# Mutations in an antibody Fv against a bacterial CdiA-CT RNase A domain-containing protein

The target was a CdiA-CT RNase A domain-containing protein from Microcoleaceae.

Target sequence: MTDFTNITPGGGLTAHESAGGHTLARHVDLTETELANRLATQITLPRASSFLNREIAEQAISDAINANQTQITNWLSGNSSRLQINHTATNPIGVTLTRGAPSTVPDHNLQILFRRDSTLRLGYYILTAYPEP

Starting Fv, with heavy chain (HC) and light chain (LC) each numbered sequentially: VH: DVQLQESGPSLVKPSQTLSLTCSVTGDSITDQDWSWIRKFPGNRLEYMGFVDEYDLGYYNPSLKSRISITRDTSKNQYYLDLNSVTTEDTATYYCANLDKGYWGQGTLVTVSA VL: DIVLTQSPATLSVTPGNSVSLSCRASQSVNNNLHWYQQKSHESPRLLIKYASQSLSGIPSRFSGSGSGTDFTLSINSVETEDFGMYFCQQFLTEPYTFGGGTKLEIK

Backbone model:
């Protein structure tokens, strides 16, 4: 998969989703109704969130990766199967619906969960990424 | 005809890691949330956490530094690891899918020197 | 943590009669409350979700009501297969918590 914007490394979120990730499916460009439906079907899930759109998601993820390169490189030289990083953006990047809340709130933070995969050029793919308040 | 069965040691020494397996038959674990709950002596239940369909763990804050919940879809199993146990971790441990209402029968784990 | 207080601790009933089981929350959980049944030597099962939503495969004699802090599980015309433990569980505020249970037994 070719990265149209080449912002998120390894071919953008589409390439990561093809490798096994689900950021686009679960956390990008979702409506408040779609977030509410997720909470209704996953009783144990305390909140659901979405980046505002794909362009913002890929930029925010790329910024997070760039800001955490040392941590990612150190993780890749080890043997742990997963890495989780966080990052704070200067502008809102998404929205969160918390169970019981009447509406979404804006998000400035994000989490990225990486899965090690030695068959990929990067040595990993993004399993999921999501914004949070 | 869905069954959840806990397995693992019944006795664990303090400071060790408690490791339990939940084996699921009659349904696939791949697209659902899978929880661990424990019942202390005196019948108090504590929700420990769950792992979602994307392998992301959600943990009770009181346990978050010690707990890991993982799964293996090829074996249709999911796991609890609780580090650095003390006698206060003595309890009956249940695996459960709260969305579907499936629960295991429970397994008693005693933490004792 | 949100405390769920179930009462009575034990309820004795003659089959055919109707009963109500109480669950009271220490603070509002809106409708984020489930009811479970556990019969002797069986796994627990989910009876009611979101305080009042019925489930496929659960007899219609089971119904739930309430919101906020006061919740009731009603069993219309108790059958012999209904004896066992019943507990409530809230899932609004982490950590999710359970009630202490009500034992339903034959009078």

All structures and binding outcomes were computed predictions, not measurements.

## Design 1: LC F91I

LC F91I was computed to weaken binding. In the starting Fv, this CDR-L3 phenylalanine lay against target I43 and R99, whereas the isoleucine variant could not be placed reliably on the target. A shorter, branched side chain probably could not replace a ring spanning both residues.

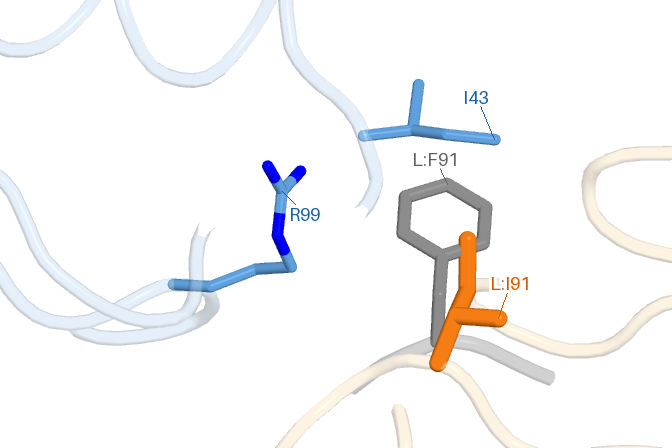
LC F91I near target I43 and R99, with the old side chain in gray, the new one in orange and target residues in blue. Each close-up shows one of several predicted models, with close polar atoms joined by dashes; the text counts only contacts that most of the models share.

## Design 2: LC K49E

The predicted effect of LC K49E was unfavorable. This framework lysine made no consistent contact with the target, yet reversing its charge left the binding mode uncertain. The contacts did not explain the loss, and the starting Fv remained the incumbent.

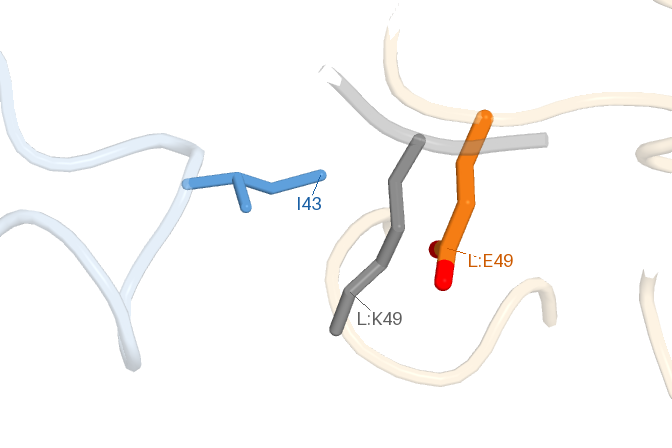
LC K49E near target I43.

## Design 3: HC E53V

The HC E53V variant was expected to bind about as well as the incumbent. The CDR-H2 glutamate formed a salt bridge with target R26 and a hydrogen bond with Q42, while valine had no persistent contact. These polar interactions apparently contributed little net benefit. The mutation was not retained.

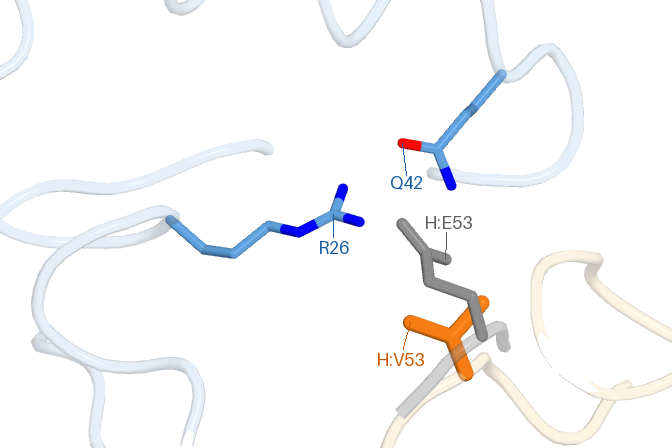
HC E53V beside target R26 and Q42.

## Design 4: LC Y96M

Much tighter binding was computed for LC Y96M. The CDR-L3 tyrosine had rested on target T44 and hydrogen-bonded to its backbone; methionine kept only the packing. HC L98 shifted from target T44 to I43, while HC D99 and LC Y50 stopped packing against I43. The slimmer, flexible side chain may have let this target loop seat more comfortably. This design became the incumbent.

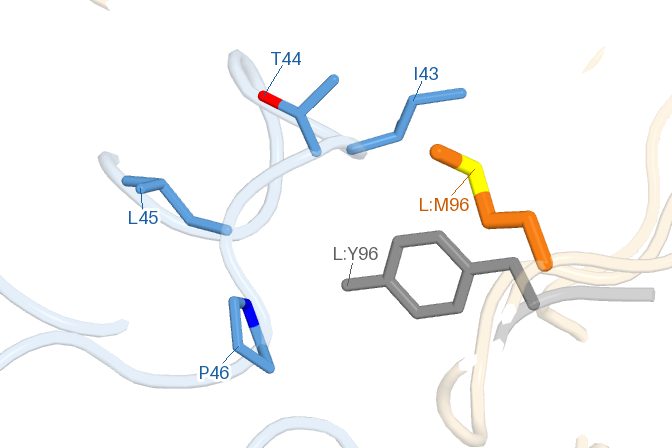
LC Y96M against target I43, T44, L45 and P46.

## Design 5: HC L98Y

For HC L98Y, the prediction was far worse than for the incumbent. The CDR-H3 leucine had packed against target I43, and with tyrosine no dependable complex emerged. The larger ring was probably hard to accommodate against this loop, and leucine was kept.

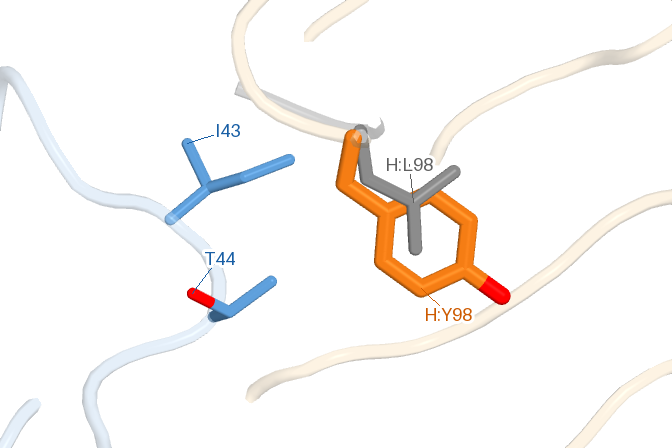
HC L98Y near target I43 and T44.

## Design 6: HC Y54D

The HC Y54D variant was expected to bind more avidly than the incumbent. In CDR-H2, tyrosine had contacted target H22, L127 and T128, with a backbone hydrogen bond to R82. Aspartate lost that bond but stayed against L127 and T128, hydrogen-bonded to H22 and formed a salt bridge with R26. HC D31 also gained a salt bridge to target R26. A small carboxylate seemed to suit this histidine- and arginine-bearing patch better than a ring. The mutation joined LC Y96M in the incumbent.

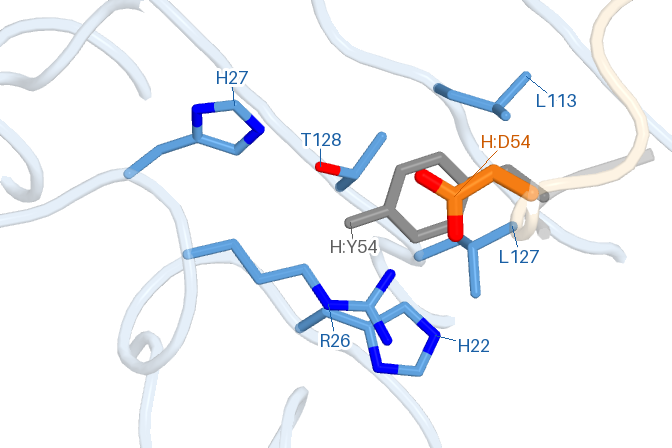
HC Y54D among target H22, R26, H27, L113, L127 and T128.

## Design 7: HC D55Q

Binding was computed to weaken with HC D55Q. Both residues at this CDR-H2 position made a backbone hydrogen bond with target R82, but only aspartate formed a salt bridge with R115. The loss of that charge pair was the likely cost, and aspartate was retained.

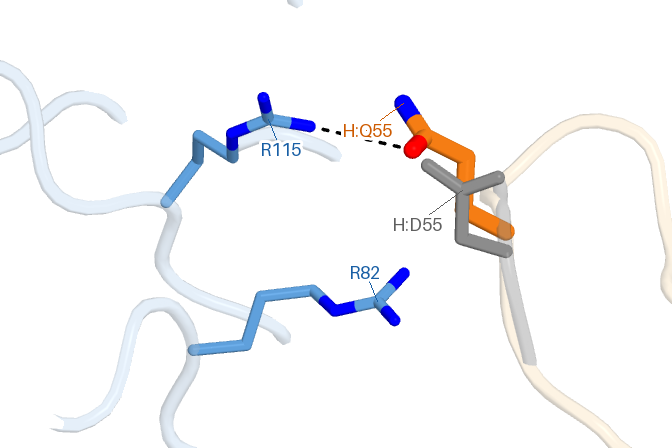
HC D55Q beside target R82 and R115.

## Design 8: LC N30D

LC N30D made no appreciable predicted difference. Asparagine and aspartate alike only grazed target G100 from CDR-L1, so the added charge appeared to have no useful partner. The incumbent was unchanged.

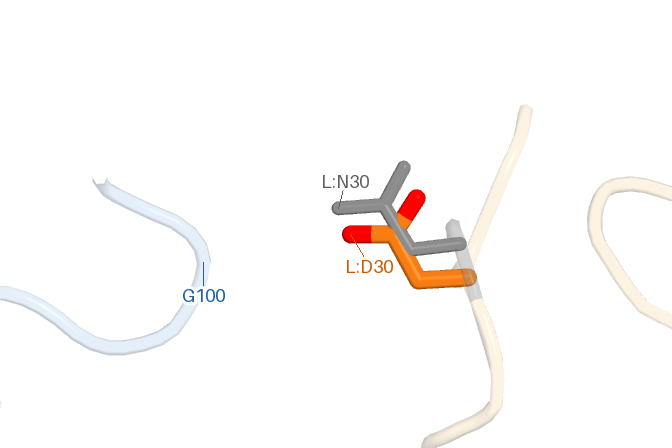
LC N30D near target G100.

## Design 9: LC N32R

The LC N32R variant was predicted to bind less avidly than the incumbent. The CDR-L1 asparagine had lain against target R99, and arginine put a second positive charge close to it. LC F91 lost contact with target R99, and HC L98 replaced HC D33 in packing on target T44. Charge repulsion plausibly disturbed the interface, and the mutation was dropped.

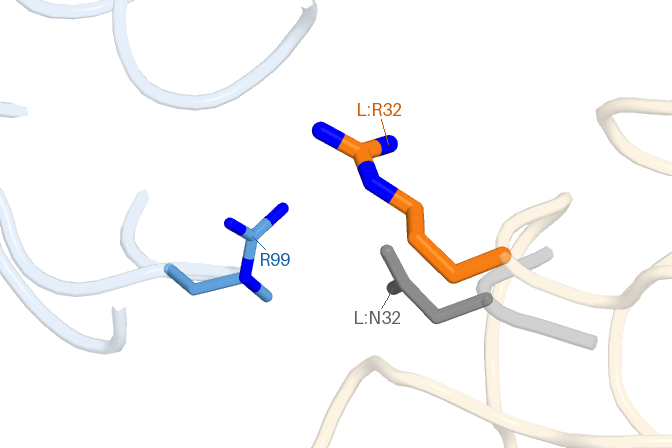
LC N32R beside target R99.

## Design 10: HC L56P

Weaker binding was computed for HC L56P. The CDR-H2 leucine had packed against target L113, whereas proline only brushed Q84. HC D54 gained packing on target R26 but lost L127, HC E53 lost a salt bridge to target R38, and HC D55 lost its backbone bond to target R82. Proline probably both removed a hydrophobic contact and distorted the CDR. Leucine was kept.

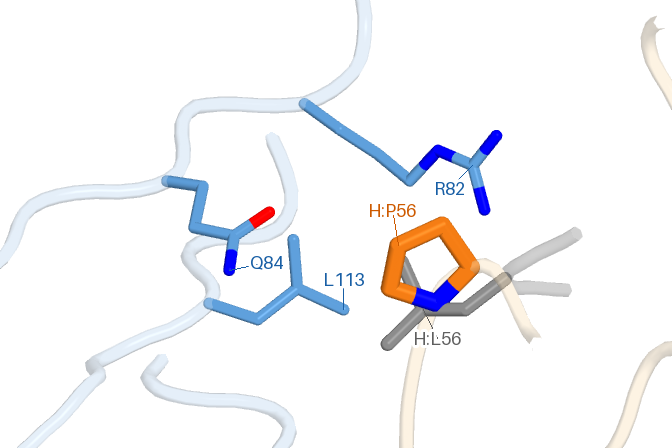
HC L56P near target R82, Q84 and L113.

## Design 11: LC E94W

The prediction for LC E94W was worse than for the incumbent. Tryptophan preserved this CDR-L3 position's packing on target P46 but gave up the salt bridge to R47. HC F50 gained contacts with target L45 and P46, and HC D54 with target H22, while packing was lost between HC D33 and target T44 and between LC F91 and target R99. The added nonpolar contact apparently could not offset these losses, so glutamate stayed.

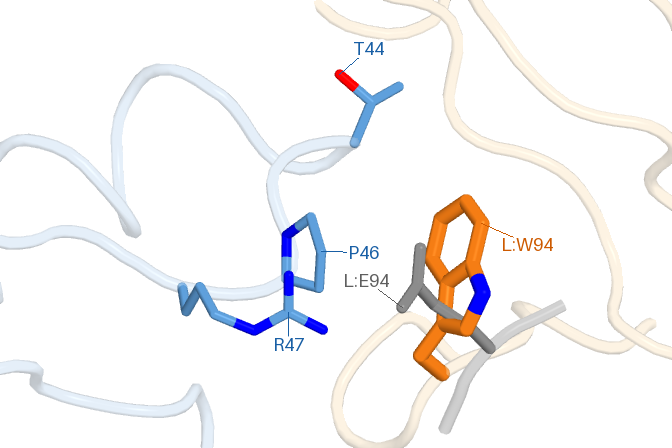
LC E94W beside target T44, P46 and R47.

## Design 12: LC F91L

The LC F91L variant was expected to bind far less avidly than the incumbent. Leucine still reached target I43 but no longer touched R99. LC Y50 lost its hydrogen bond to the target A40 backbone, and HC D33 and HC D54 lost packing on target T44 and L127, respectively. New contacts from HC F50 and HC E53 did not compensate. Together with LC F91I, this suggested a need for the aromatic ring, whose flat face suits an arginine side chain. Phenylalanine was retained.

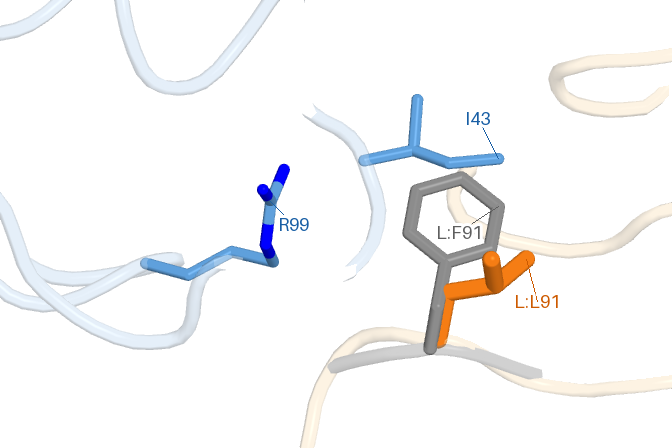
LC F91L beside target I43 and R99.

## Design 13: HC L98Y in the HC Y54D background

Much weaker binding was computed when HC L98Y was applied to the updated incumbent. This time tyrosine was modelled against both target I43 and T44, where leucine had touched only I43. HC D33 lost packing on target T44 and HC D54 on target L127, although HC F50, E53 and D54 gained other contacts. The ring may have won its extra contact at the expense of the surrounding fit. Leucine was again kept.

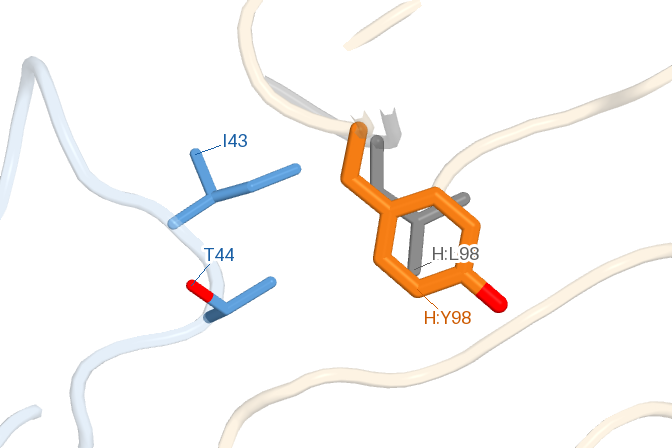
HC L98Y against target I43 and T44.

## Design 14: LC N32Y

The predicted effect of LC N32Y was roughly neutral. Tyrosine extended the CDR-L1 contact from target R99 to G100, and LC F91 gained a backbone hydrogen bond with target R99. The position evidently tolerated a large uncharged side chain, suggesting that charge rather than size had penalized arginine. The mutation was not adopted.

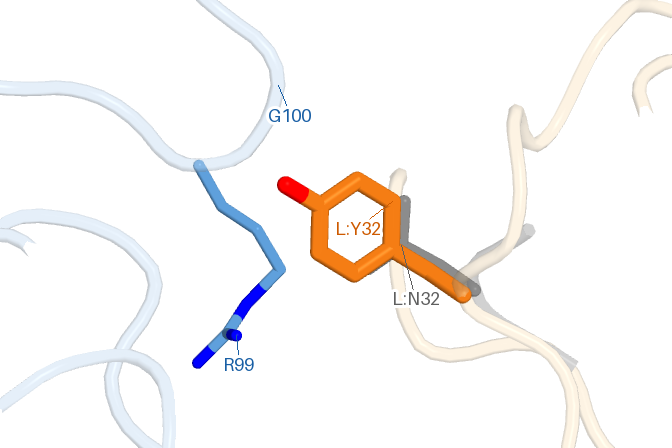
LC N32Y against target R99 and G100.

## Design 15: HC D33N

The HC D33N variant was predicted to bind more avidly than the incumbent. In CDR-H1, asparagine kept the hydrogen bond to target Q42 and the packing on T44, but lost aspartate's hydrogen bond to T44. HC D99 now hydrogen-bonded to both the side chain and backbone of target T44, and HC F50 gained packing on target L45. Removing one carboxylate may have let the other engage this uncharged stretch. The mutation was carried into the incumbent.

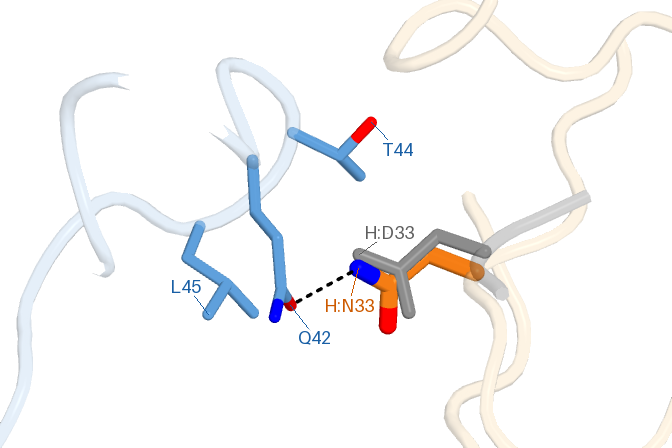
HC D33N beside target Q42, T44 and L45.

## Design 16: LC M96W

Computed binding weakened with LC M96W. Methionine had touched only target T44; tryptophan added P46 and restored the T44 backbone hydrogen bond once made by tyrosine. HC F50, D54 and L56 also gained contacts, with target P46, R26 and Y130, respectively. These gains did not account for the outcome, but both aromatic residues had now fared worse than methionine, suggesting that bulk was costly here. Methionine was kept.

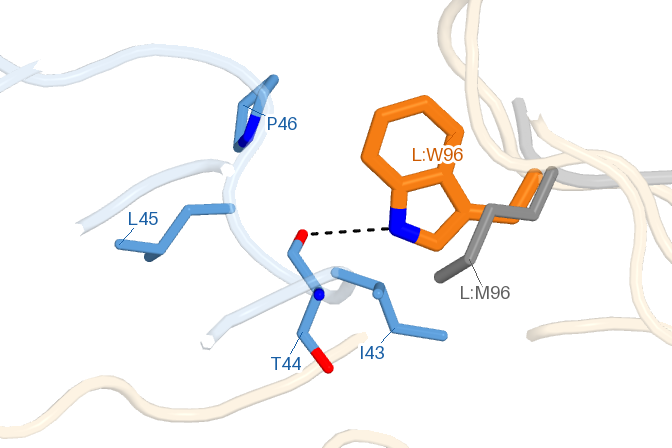
LC M96W against target I43, T44, L45 and P46.

## Design 17: HC D31R

HC D31R was predicted to leave binding about the same. It replaced a CDR-H1 salt bridge to target R26 with a positive charge near that arginine. The contacts did not explain this tolerance, though a flexible arginine may have been able to limit the repulsion. The mutation was not retained.

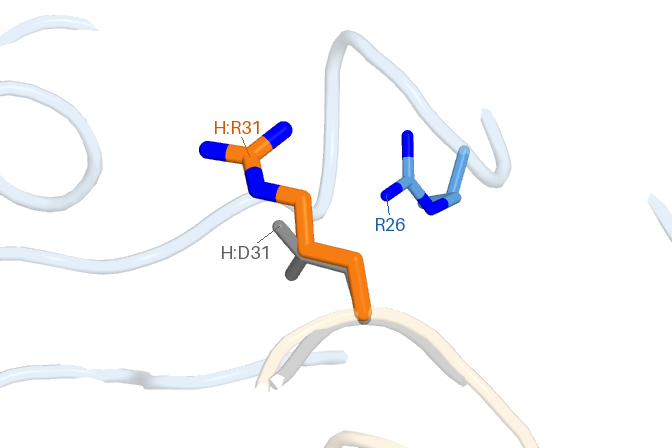
HC D31R beside target R26.

## Final design

The best design was design 15, which combined LC Y96M, HC Y54D and HC D33N. Its interface was modelled with confidence, and its predicted binding was far better than that of the starting Fv.

Final Fv: VH: DVQLQESGPSLVKPSQTLSLTCSVTGDSITDQNWSWIRKFPGNRLEYMGFVDEDDLGYYNPSLKSRISITRDTSKNQYYLDLNSVTTEDTATYYCANLDKGYWGQGTLVTVSA VL: DIVLTQSPATLSVTPGNSVSLSCRASQSVNNNLHWYQQKSHESPRLLIKYASQSLSGIPSRFSGSGSGTDFTLSINSVETEDFGMYFCQQFLTEPMTFGGGTKLEIK

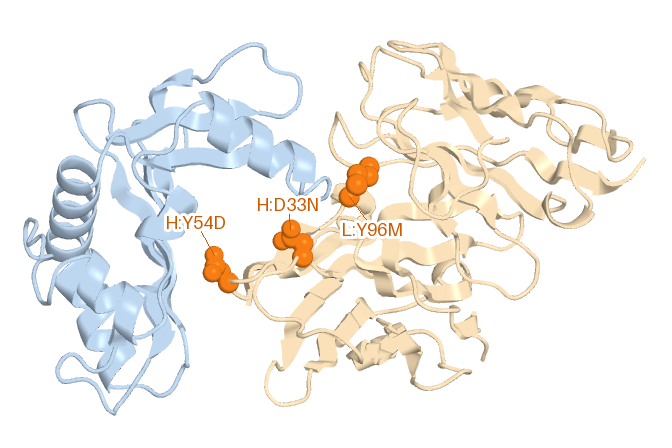
The final complex, with the target in pale blue, the Fv in pale orange and the side chains that differ from the start as orange spheres.

## What the predictions favored

The interface centered on the target loop from Q42 to P46. The predictions favored flexible methionine at LC 96 against target T44 and leucine at HC 98 against target I43, with neutral asparagine at HC 33 and hydrogen bonds from HC D99. Phenylalanine at LC 91, spanning target I43 and R99, was preferred over both aliphatic replacements. HC F50, LC H34, LC Y50 and LC L92 also contacted the target but were not varied.

Around this center, the predictions favored acidic residues at HC 54 near target H22 and R26, at HC 55 opposite target R115, and at LC 94 opposite target R47, along with leucine at HC 56 against target L113. Not every salt bridge mattered: those from HC D31 and HC E53 to target R26 could each be removed with little predicted effect.

The predictions argued against aromatic bulk at LC 96 or HC 98, positive charge at LC 32 beside target R99, proline at HC 56 and, for unclear reasons, glutamate at LC 49. Additional contacts alone did not signal tighter predicted binding.